The target was single-stranded DNA-binding protein from Clostridiaceae.

Target sequence: MNKVIMVGRITKDSELIQLEGSTRSVIKFVLAVNRRFSKKNEERDADFISVVYWSNYGDKIQPYLLKGKLIGISGKITTRSYTGADGSKKYITEVEADNIQFLENKKENLVQENVM

Starting binder sequence: GLFANLGGYNVVMNFDDDDLDLASPEAKLAVQFALRVFRRDLRSGRDPSSGRRFSARERRAIRAHIRMFERFLRRVEAAEARAAAQ

Structure prediction before any mutation:
């Protein structure tokens, strides 16, 4: 079984990538996941985790996945490869999300998609 | 905090048994979210990514994670209560 559960903050506004010839899109972002719950006013170490989310509704979801948002995700670790400019095989590790939830207490007056 | 393989679950949460600041609002939100995911998975009995049924071993691991995070939630709530009383 391959299962990942993470809580963290989005580091930059998410990117929406529409696939040619498809109704599906992918939303990509990097999640900053703190390595421990720090005492107030202490510097935190973080892991930066690449996340992909496949959706037919990416254009409706992406506007909420913005820099600084606190979210929870669940999914699986995936690996893909590509050939680098030097001809070597490169590997990229990503979390393929199956669930995204906004965790901050702020109220939004918009549609409450994936808010739990 | 990053956790290694706990019965096939990789949980990426920032905590340290010796030194947790459990009064952090992020700590409570993280524990609550993890519990929602584990409880949902146990109720459904299926991996939401694939639709595959969990094995008995996998269900035992999910239950163990639920118990662990329930303990963490109680610690977080106690720390929150102490902070509010000051």
């Amino acid at each position: 079984m391959n299962k990942v559960i993470m809580v963290g903050r989005i580091t930059k506004d998410s990117e929406l990538i529409q696939l040619e010839g498809s109704t599906r899109s992918v939303i990509k972002f990097v999640l900053a996941v703190n390595r421990r719950f720090s005492k107030k006013n202490e510097e935190r170490d973080a892991d930066f985790i690449s996340v992909v989310y496949w959706s037919n509704y990416g254009d409706k979801i992406q506007p909420y996945l913005l820099k600084g948002k606190l979210i929870g995700i669940s999914g699986k670790i995936t690996t893909r490869s590509y050939t680098g400019a030097d001809g070597s095989k490169k590997y990229i590790t990503e979390v393929e999300a199956d669930n995204i939830q906004f965790l901050e207490n702020k109220k939004e007056n918009l549609v409450q998609e994936n808010v739990m | 905090g990053l956790f290694a393989n706990l019965g096939g679950y990789n949980v990426v949460m920032n905590f340290d048994d010796d030194d947790l600041d459990l009064a952090s609002p992020e700590a409570k939100l993280a524990v609550q979210f993890a519990l929602r995911v584990f409880r949902r998975d146990l109720r459904s009995g299926r991996d939401p990514s694939s639709g595959r049924r969990f094995s008995a071993r996998e269900r035992r691991a999910i239950r163990a994670h639920i118990r662990m995070f329930e303990r963490f939630l109680r610690r977080v709530e106690a720390a929150e209560a102490r902070a509010a009383a000051q």

Nothing here was measured; every structure and every effect on binding is a computed prediction.

## Mutant 1: Val11→Pro/Asn14→Gln

In the starting binder, the first reference, Val11 grazed target Ile5 and Asn14 rested against target Arg36. The mutant was predicted to leave the binder about as able to bind, and was not kept. Neither new residue held a steady contact, suggesting that the old contacts had contributed little.

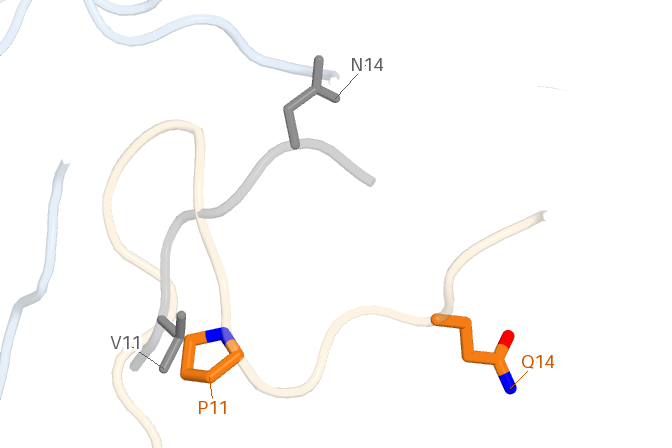
Val11→Pro/Asn14→Gln with the old binder overlaid on the new pose, old side chains gray and new ones orange; target residues, otherwise blue, are too distant to appear. Only one of the repeated predictions is pictured each time, with dashes for its possible hydrogen bonds; a bond that most other predictions lack is treated as absent in the text.

## Mutant 2: Asn10→His/Ala27→Glu

The binder's strand residue Asn10 made backbone hydrogen bonds with target Lys3 and Ile5, while Ala27 in helix 2 had no steady partner. With both substitutions, the modelled binder plausibly bound about the same, and the reference stayed. In a shifted pose, His10 lost those bonds and Glu27 formed a salt bridge with target Arg36, perhaps an even trade.

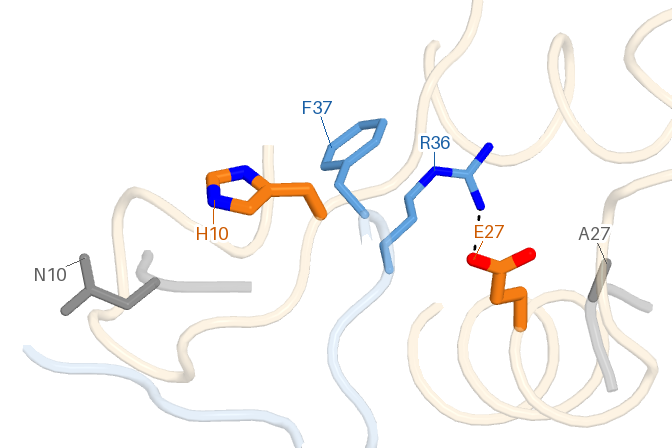
Asn10→His/Ala27→Glu near target Arg36 and Phe37, with the old binder overlaid on the new pose.

## Mutant 3: Met13→Asn/Asn14→Lys

In the loop after the binder's strand, Met13 brushed target Asn34 and Asn14 lay against target Arg36. The mutant was predicted to outbind the reference and replaced it.

Neither new residue made steady contact. Instead the pose shifted, and binder Gly1 and Phe3 formed backbone hydrogen bonds with target Met1 and Lys3. That pairing may explain the gain, though how the substitutions encouraged it was unclear.

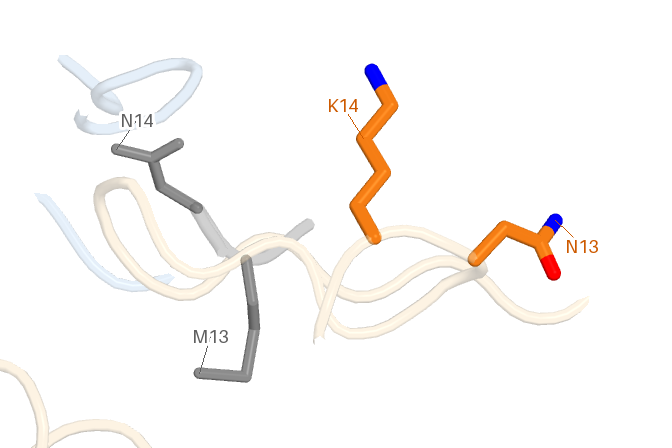
Met13→Asn/Asn14→Lys, with the old binder overlaid on the new pose.

## Mutant 4: Gly8→Asp/Asp21→Met/Val37→Asn/Ser49→Asp

Binder Gly8 bonded to the backbone of target Asn34, and Asp21 had no steady contact. Binder Val37 sat against target Ile5 and Ser74, while Ser49 touched target Lys76 and hydrogen-bonded to target Asp98. The mutant was expected to bind far less avidly than the reference.

It could not be placed reliably on the target. Possible causes were a polar asparagine against the target's hydrophobic Ile5 and a negative charge beside its Asp98.

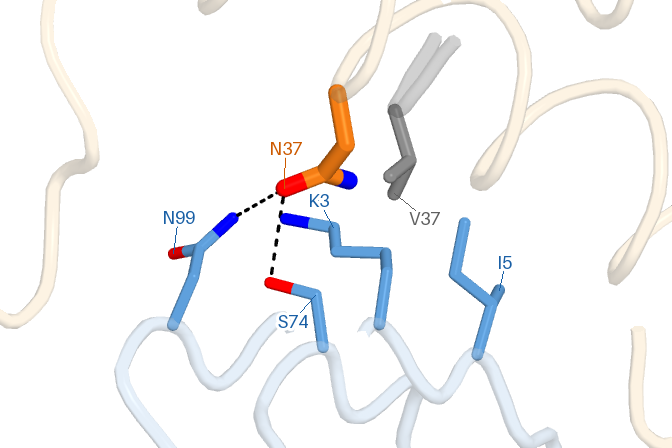
Val37→Asn with target Lys3, Ile5, Ser74 and Asn99.

## Mutant 5: Leu29→Met/Phe33→Leu

On binder helix 2, Leu29 touched target Leu103, and Phe33 spread across target Ile5, Gly72, Ile73, Gln101 and Leu103. The substitutions were predicted to leave the binder less able to bind. No dependable pose emerged, but leucine may have covered that broad patch less well than an aromatic ring.

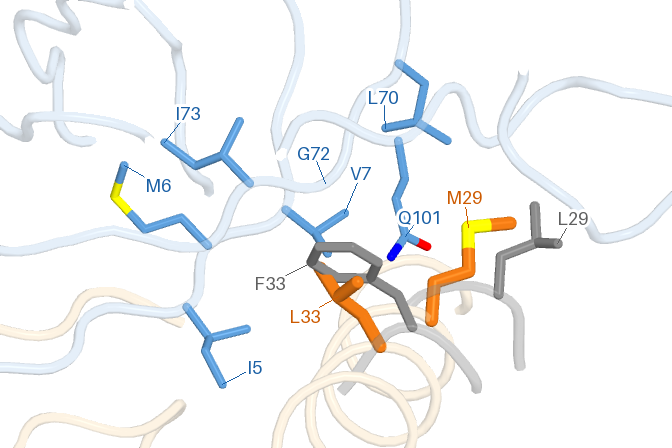
Leu29→Met/Phe33→Leu with target Ile5, Met6, Val7, Leu70, Gly72, Ile73 and Gln101.

## Mutant 6: Gly7→Arg/Asp19→Tyr/Ile62→Ala

Binder Gly7 paired with the backbone of target Val7, Asp19 skimmed target Phe37, and Ile62 in helix 3 leaned on target Met1. With these substitutions in place, predicted binding was far worse. The pose became uncertain, perhaps because the loop needed glycine's flexibility or alanine was too short to reach target Met1.

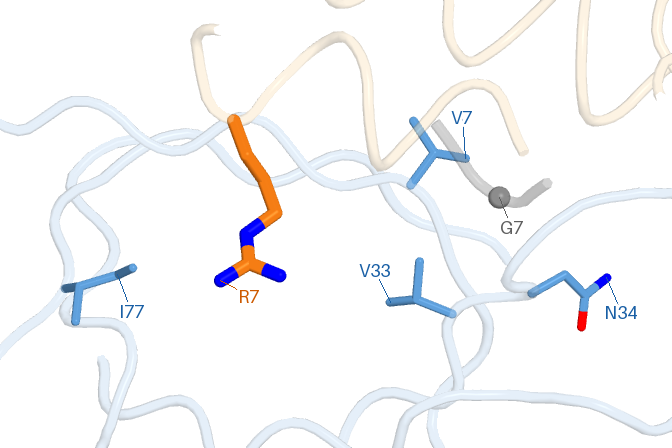
Gly7→Arg overlaid on the earlier pose, with target Val7, Val33, Asn34 and Ile77.

## Mutant 7: Asn5→Pro/Asp41→Glu

The binder's loop residue Asn5 made backbone hydrogen bonds with target Ile5 and Val7 and touched target Val33. Binder Asp41 formed a salt bridge with target Lys3. The mutant was predicted to underperform the reference.

Glu41 kept the bridge, but Pro5 lost contact and the binder's first residues let go as the pose shifted. Proline has no backbone amide hydrogen to donate, which probably disrupted the pairing.

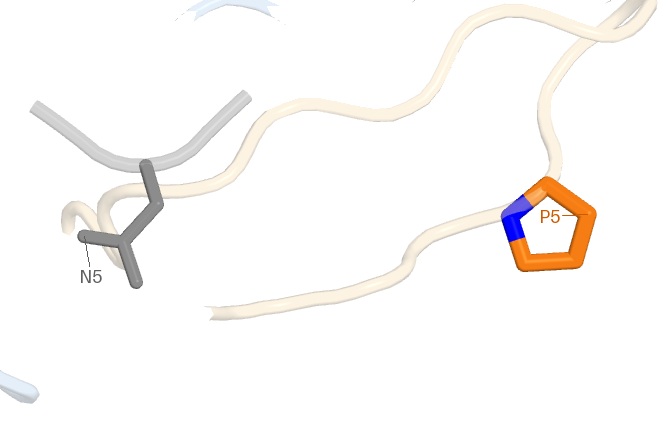
Asn5→Pro, with the old binder overlaid on the new pose.

## Mutant 8: Ala4→Leu/Ala30→Leu/Arg36→Tyr/Phe54→Leu

Binder Ala4 grazed target Ile5, Ala30 touched target Val7, Arg36 hydrogen-bonded to target Gln101, and Phe54 rested on target Met1. The mutant was expected to bind about as well as the reference, which stayed.

In a shifted pose, Leu4 took over backbone pairing with target Lys3, and Leu30 still met target Val7. Tyr36 lost the hydrogen bond and Leu54 lost contact, so gains and losses may have cancelled.

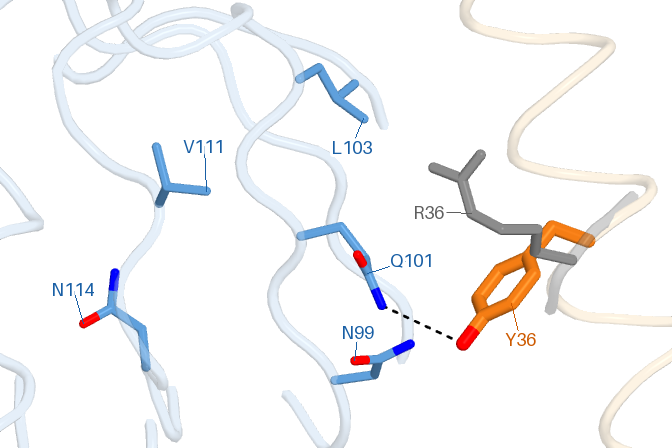
Arg36→Tyr with target Asn99, Gln101, Leu103, Val111 and Asn114.

## Mutant 9: Val12→Leu/Asp21→Glu/Glu26→Met

Binder Val12 in the loop and Asp21 in helix 1 lacked steady contacts, and Glu26 in helix 2 only just reached target Leu70. The substitutions were predicted to leave the binder better able to bind, and were carried forward.

Leu12 nestled against target Val4, Met6 and Ile49 and paired with the backbone of target Ile5. Met26 met target Phe37 and Leu70, while Glu21 stayed free. The pose shifted, with binder Asn10 replacing Phe3 as the backbone partner of target Lys3. Better coverage of hydrophobic surface probably helped.

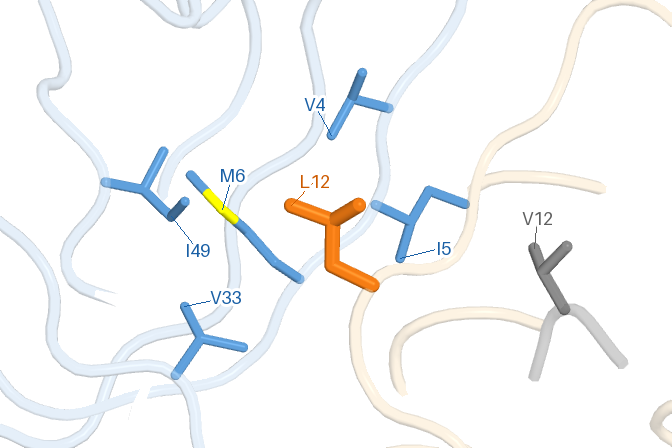
Val12→Leu with target Val4, Ile5, Met6, Val33 and Ile49, the old binder overlaid on the new pose.

## Mutant 10: Leu20→Asp/Ala30→Leu/His65→Asn/Phe72→Leu

Binder Ala30 now touched target Val7 and Phe37. Leu20 in helix 1 and His65 and Phe72 in helix 3 had no steady target partners. The mutant was predicted to outbind the reference by a wide margin and took its place.

Leu30 met the same residues, perhaps filling the space better. Asp20 brushed target Ser38 and Lys40, and binder Glu21 gained hydrogen bonds to the backbone of target Phe37 and Ser38 as binder Asp19 let go. No substitution could be credited alone, and Ala30→Leu had also appeared in the neutral mutant 8.

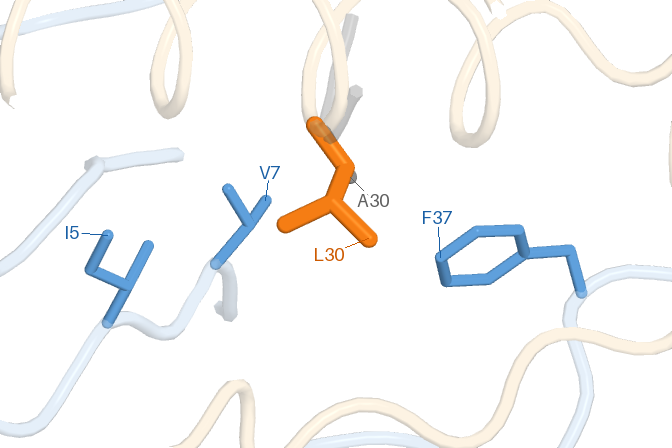
Ala30→Leu with target Ile5, Val7 and Phe37.

## Mutant 11: Asn13→Tyr/Phe33→Val/Pro48→Lys/Ser49→Glu

Binder Asn13 hydrogen-bonded to the backbone of target Val7 and touched target Val33 and Phe37, while Phe33 covered the patch around target Ile5. Binder Pro48 and Ser49 lay against target Asp98 and Lys76, respectively. The mutant was expected to bind far less avidly than the reference.

No reliable pose was found. Losing the large ring at position 33 or crowding position 13 could each have contributed.

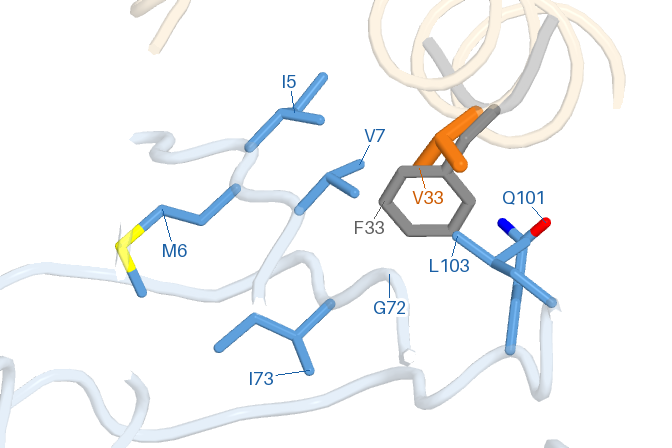
Phe33→Val with target Ile5, Met6, Val7, Gly72, Ile73, Gln101 and Leu103.

## Mutant 12: Gly7→Ser/Gly8→Leu/Asn13→Met/Met26→Glu

Binder Gly7 grazed target Met1, Gly8 and Asn13 bonded to the target backbone at Lys3 and Val7, and Met26 touched target Phe37 and Leu70. The substitutions were predicted to leave the binder much less able to bind.

Ser7 gained a bond to the backbone of target Lys3, but the pose shifted and binder positions 8, 10 and 13 lost hydrogen bonds. Glu26 kept only target Phe37. Disrupted strand pairing was a likely cost.

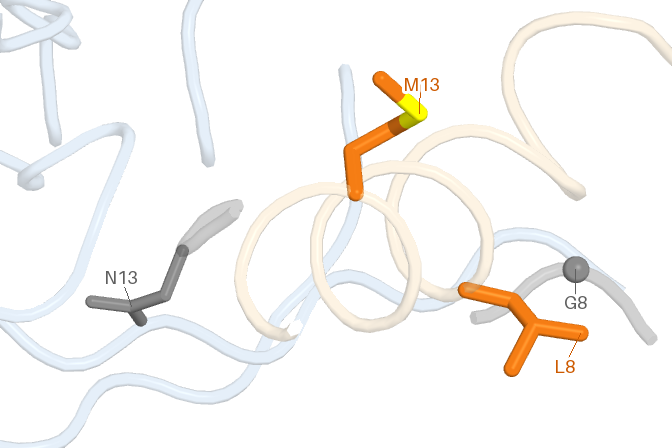
Gly8→Leu/Asn13→Met, with the old binder overlaid on the new pose.

## Mutant 13: Gly8→Tyr/Phe33→Met

Binder Gly8 paired with target Lys3, and Phe33 lay over target Ile5, Val7, Gly72, Ile73 and Gln101. With both replaced, modelled binding was far worse, and the binder had no trustworthy placement. A bulky residue may have distorted the loop, or flexible methionine may have stood in poorly for the flat ring.

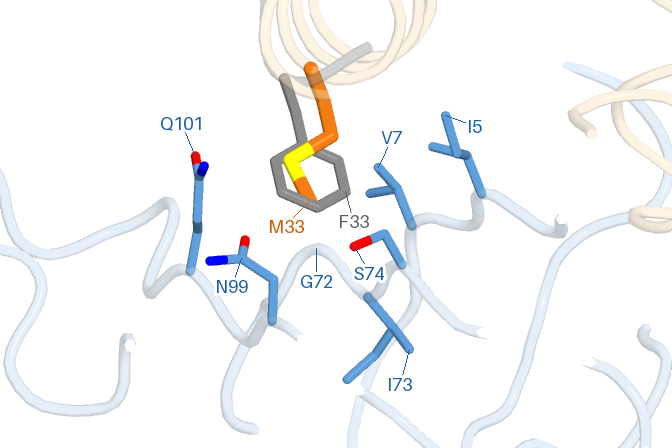
Phe33→Met with target Ile5, Val7, Gly72, Ile73, Ser74, Asn99 and Gln101.

## Mutant 14: Glu21→Ser/Leu30→Tyr

Binder Glu21 lay along target Arg36 and Phe37 and hydrogen-bonded to that loop's backbone, while Leu30 touched target Val7 and Phe37. The mutant was predicted to fall far short of the reference.

Ser21 hardly reached the loop, and binder Asp18 lost its salt bridge with target Arg36. Tyr30 kept leucine's partners and added target Ile5. Serine was probably too short, and tyrosine possibly too bulky.

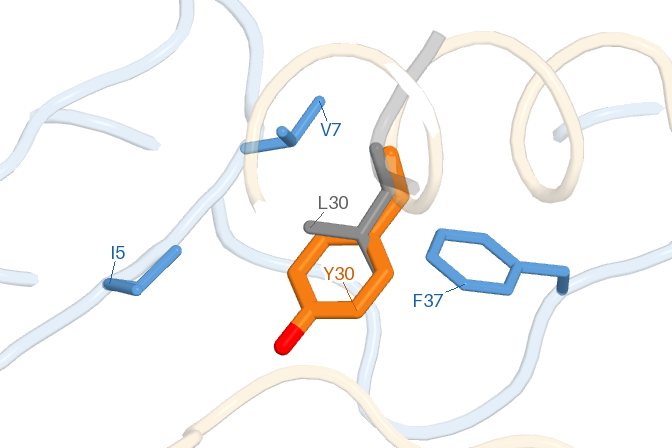
Leu30→Tyr with target Ile5, Val7 and Phe37.

## Mutant 15: Asn10→Asp/Ala27→Glu

Binder Asn10 paired with the backbone of target Lys3 and Ile5, and Ala27 now touched target Phe37. The mutant was expected to bind far less avidly than the reference.

The pose shifted, Asp10 disengaged, and Glu27 merely brushed target Phe37. Similar substitutions had been tolerated in mutant 2, perhaps because Glu27 there gained a salt bridge and had no existing contact to spoil.

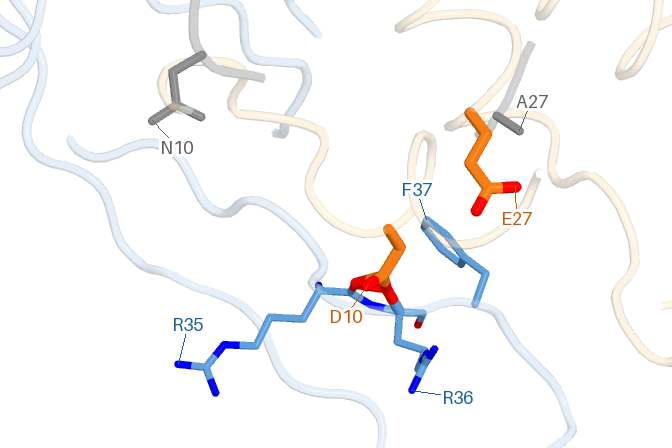
Asn10→Asp/Ala27→Glu with target Arg35, Arg36 and Phe37, the old binder overlaid on the new pose.

## Mutant 16: Val11→Lys/Ser49→His

Binder Val11 skimmed target Ile5, and Ser49 rested on target Lys76. The substitutions were predicted to leave the binder less able to bind.

His49 added contact with target Glu96 and a hydrogen bond to target Asp98, but Lys11 found no partner, and binder Gly8 and Tyr9 lost contacts as the pose shifted. The altered strand pairing may have outweighed the local gain.

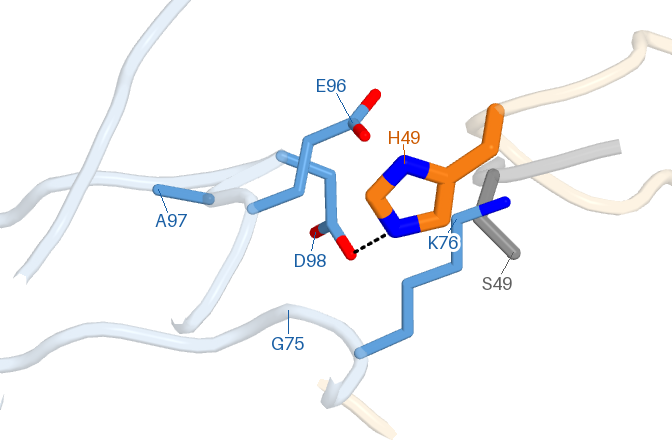
Ser49→His with target Gly75, Lys76, Glu96, Ala97 and Asp98.

## Mutant 17: Leu12→Arg/Asp20→Asn/Arg36→Tyr/Ser49→Asn

Binder Leu12 touched target Val4 and Met6 and paired with target Ile5, while Asp20 grazed target Ser38 and Lys40. Binder Arg36 bonded to target Gln101, and Ser49 met target Lys76. With these substitutions in place, predicted binding was far worse.

Arg12 and Asn20 made no steady contact in the shifted pose, and Tyr36 lost the hydrogen bond, although Asn49 gained one to the backbone of target Glu96. Putting a charge in place of the hydrophobic Leu12 was a plausible cause.

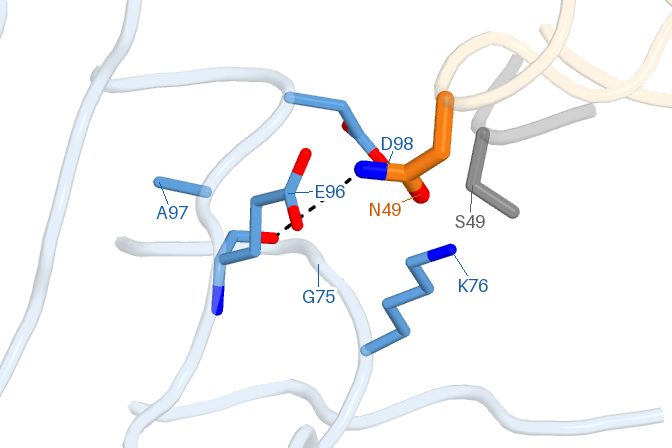
Ser49→Asn with target Gly75, Lys76, Glu96, Ala97 and Asp98.

## What the target wanted

The best design was mutant 10, which also carried the substitutions of mutants 3 and 9 and was predicted to bind far better than the start.

Final binder sequence: GLFANLGGYNVLNKFDDDDDELASPMAKLLVQFALRVFRRDLRSGRDPSSGRRFSARERRAIRANIRMFERLLRRVEAAEARAAAQ

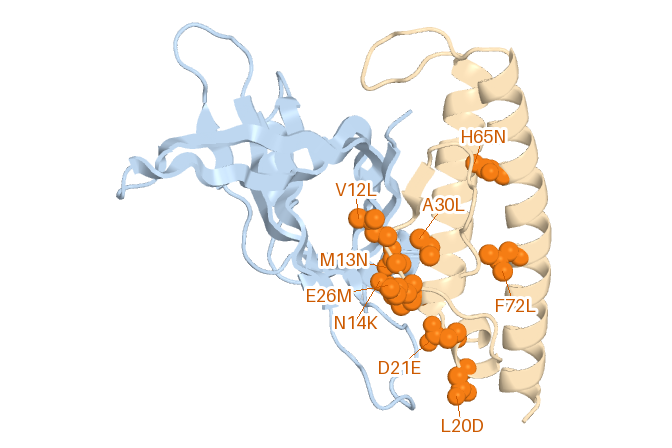
The final complex, with the target pale blue, the binder pale orange, and side chains that differ from the start as orange spheres.

The predictions favored a binder whose Gly8, Asn10 and Leu12 paired with the target backbone at Lys3 and Ile5, with Leu12 also covering target Val4 and Met6 and Asn13 bonding to target Val7. They favored a hydrophobic face on helix 2, with Met26 and Leu30 against target Phe37, and aromatic Phe33 and compact Val37 over target Ile5. Acidic side chains suited the target's Arg36 loop, where binder Asp16 and Asp18 formed salt bridges and Glu21 reached the backbone.

Because substitutions always came in groups, individual roles remained inferences. Still, the predictions argued against replacing binder Phe33 or Gly8, putting charges at positions 10 to 12, making the helix 2 face polar, or shortening Glu21 while enlarging Leu30.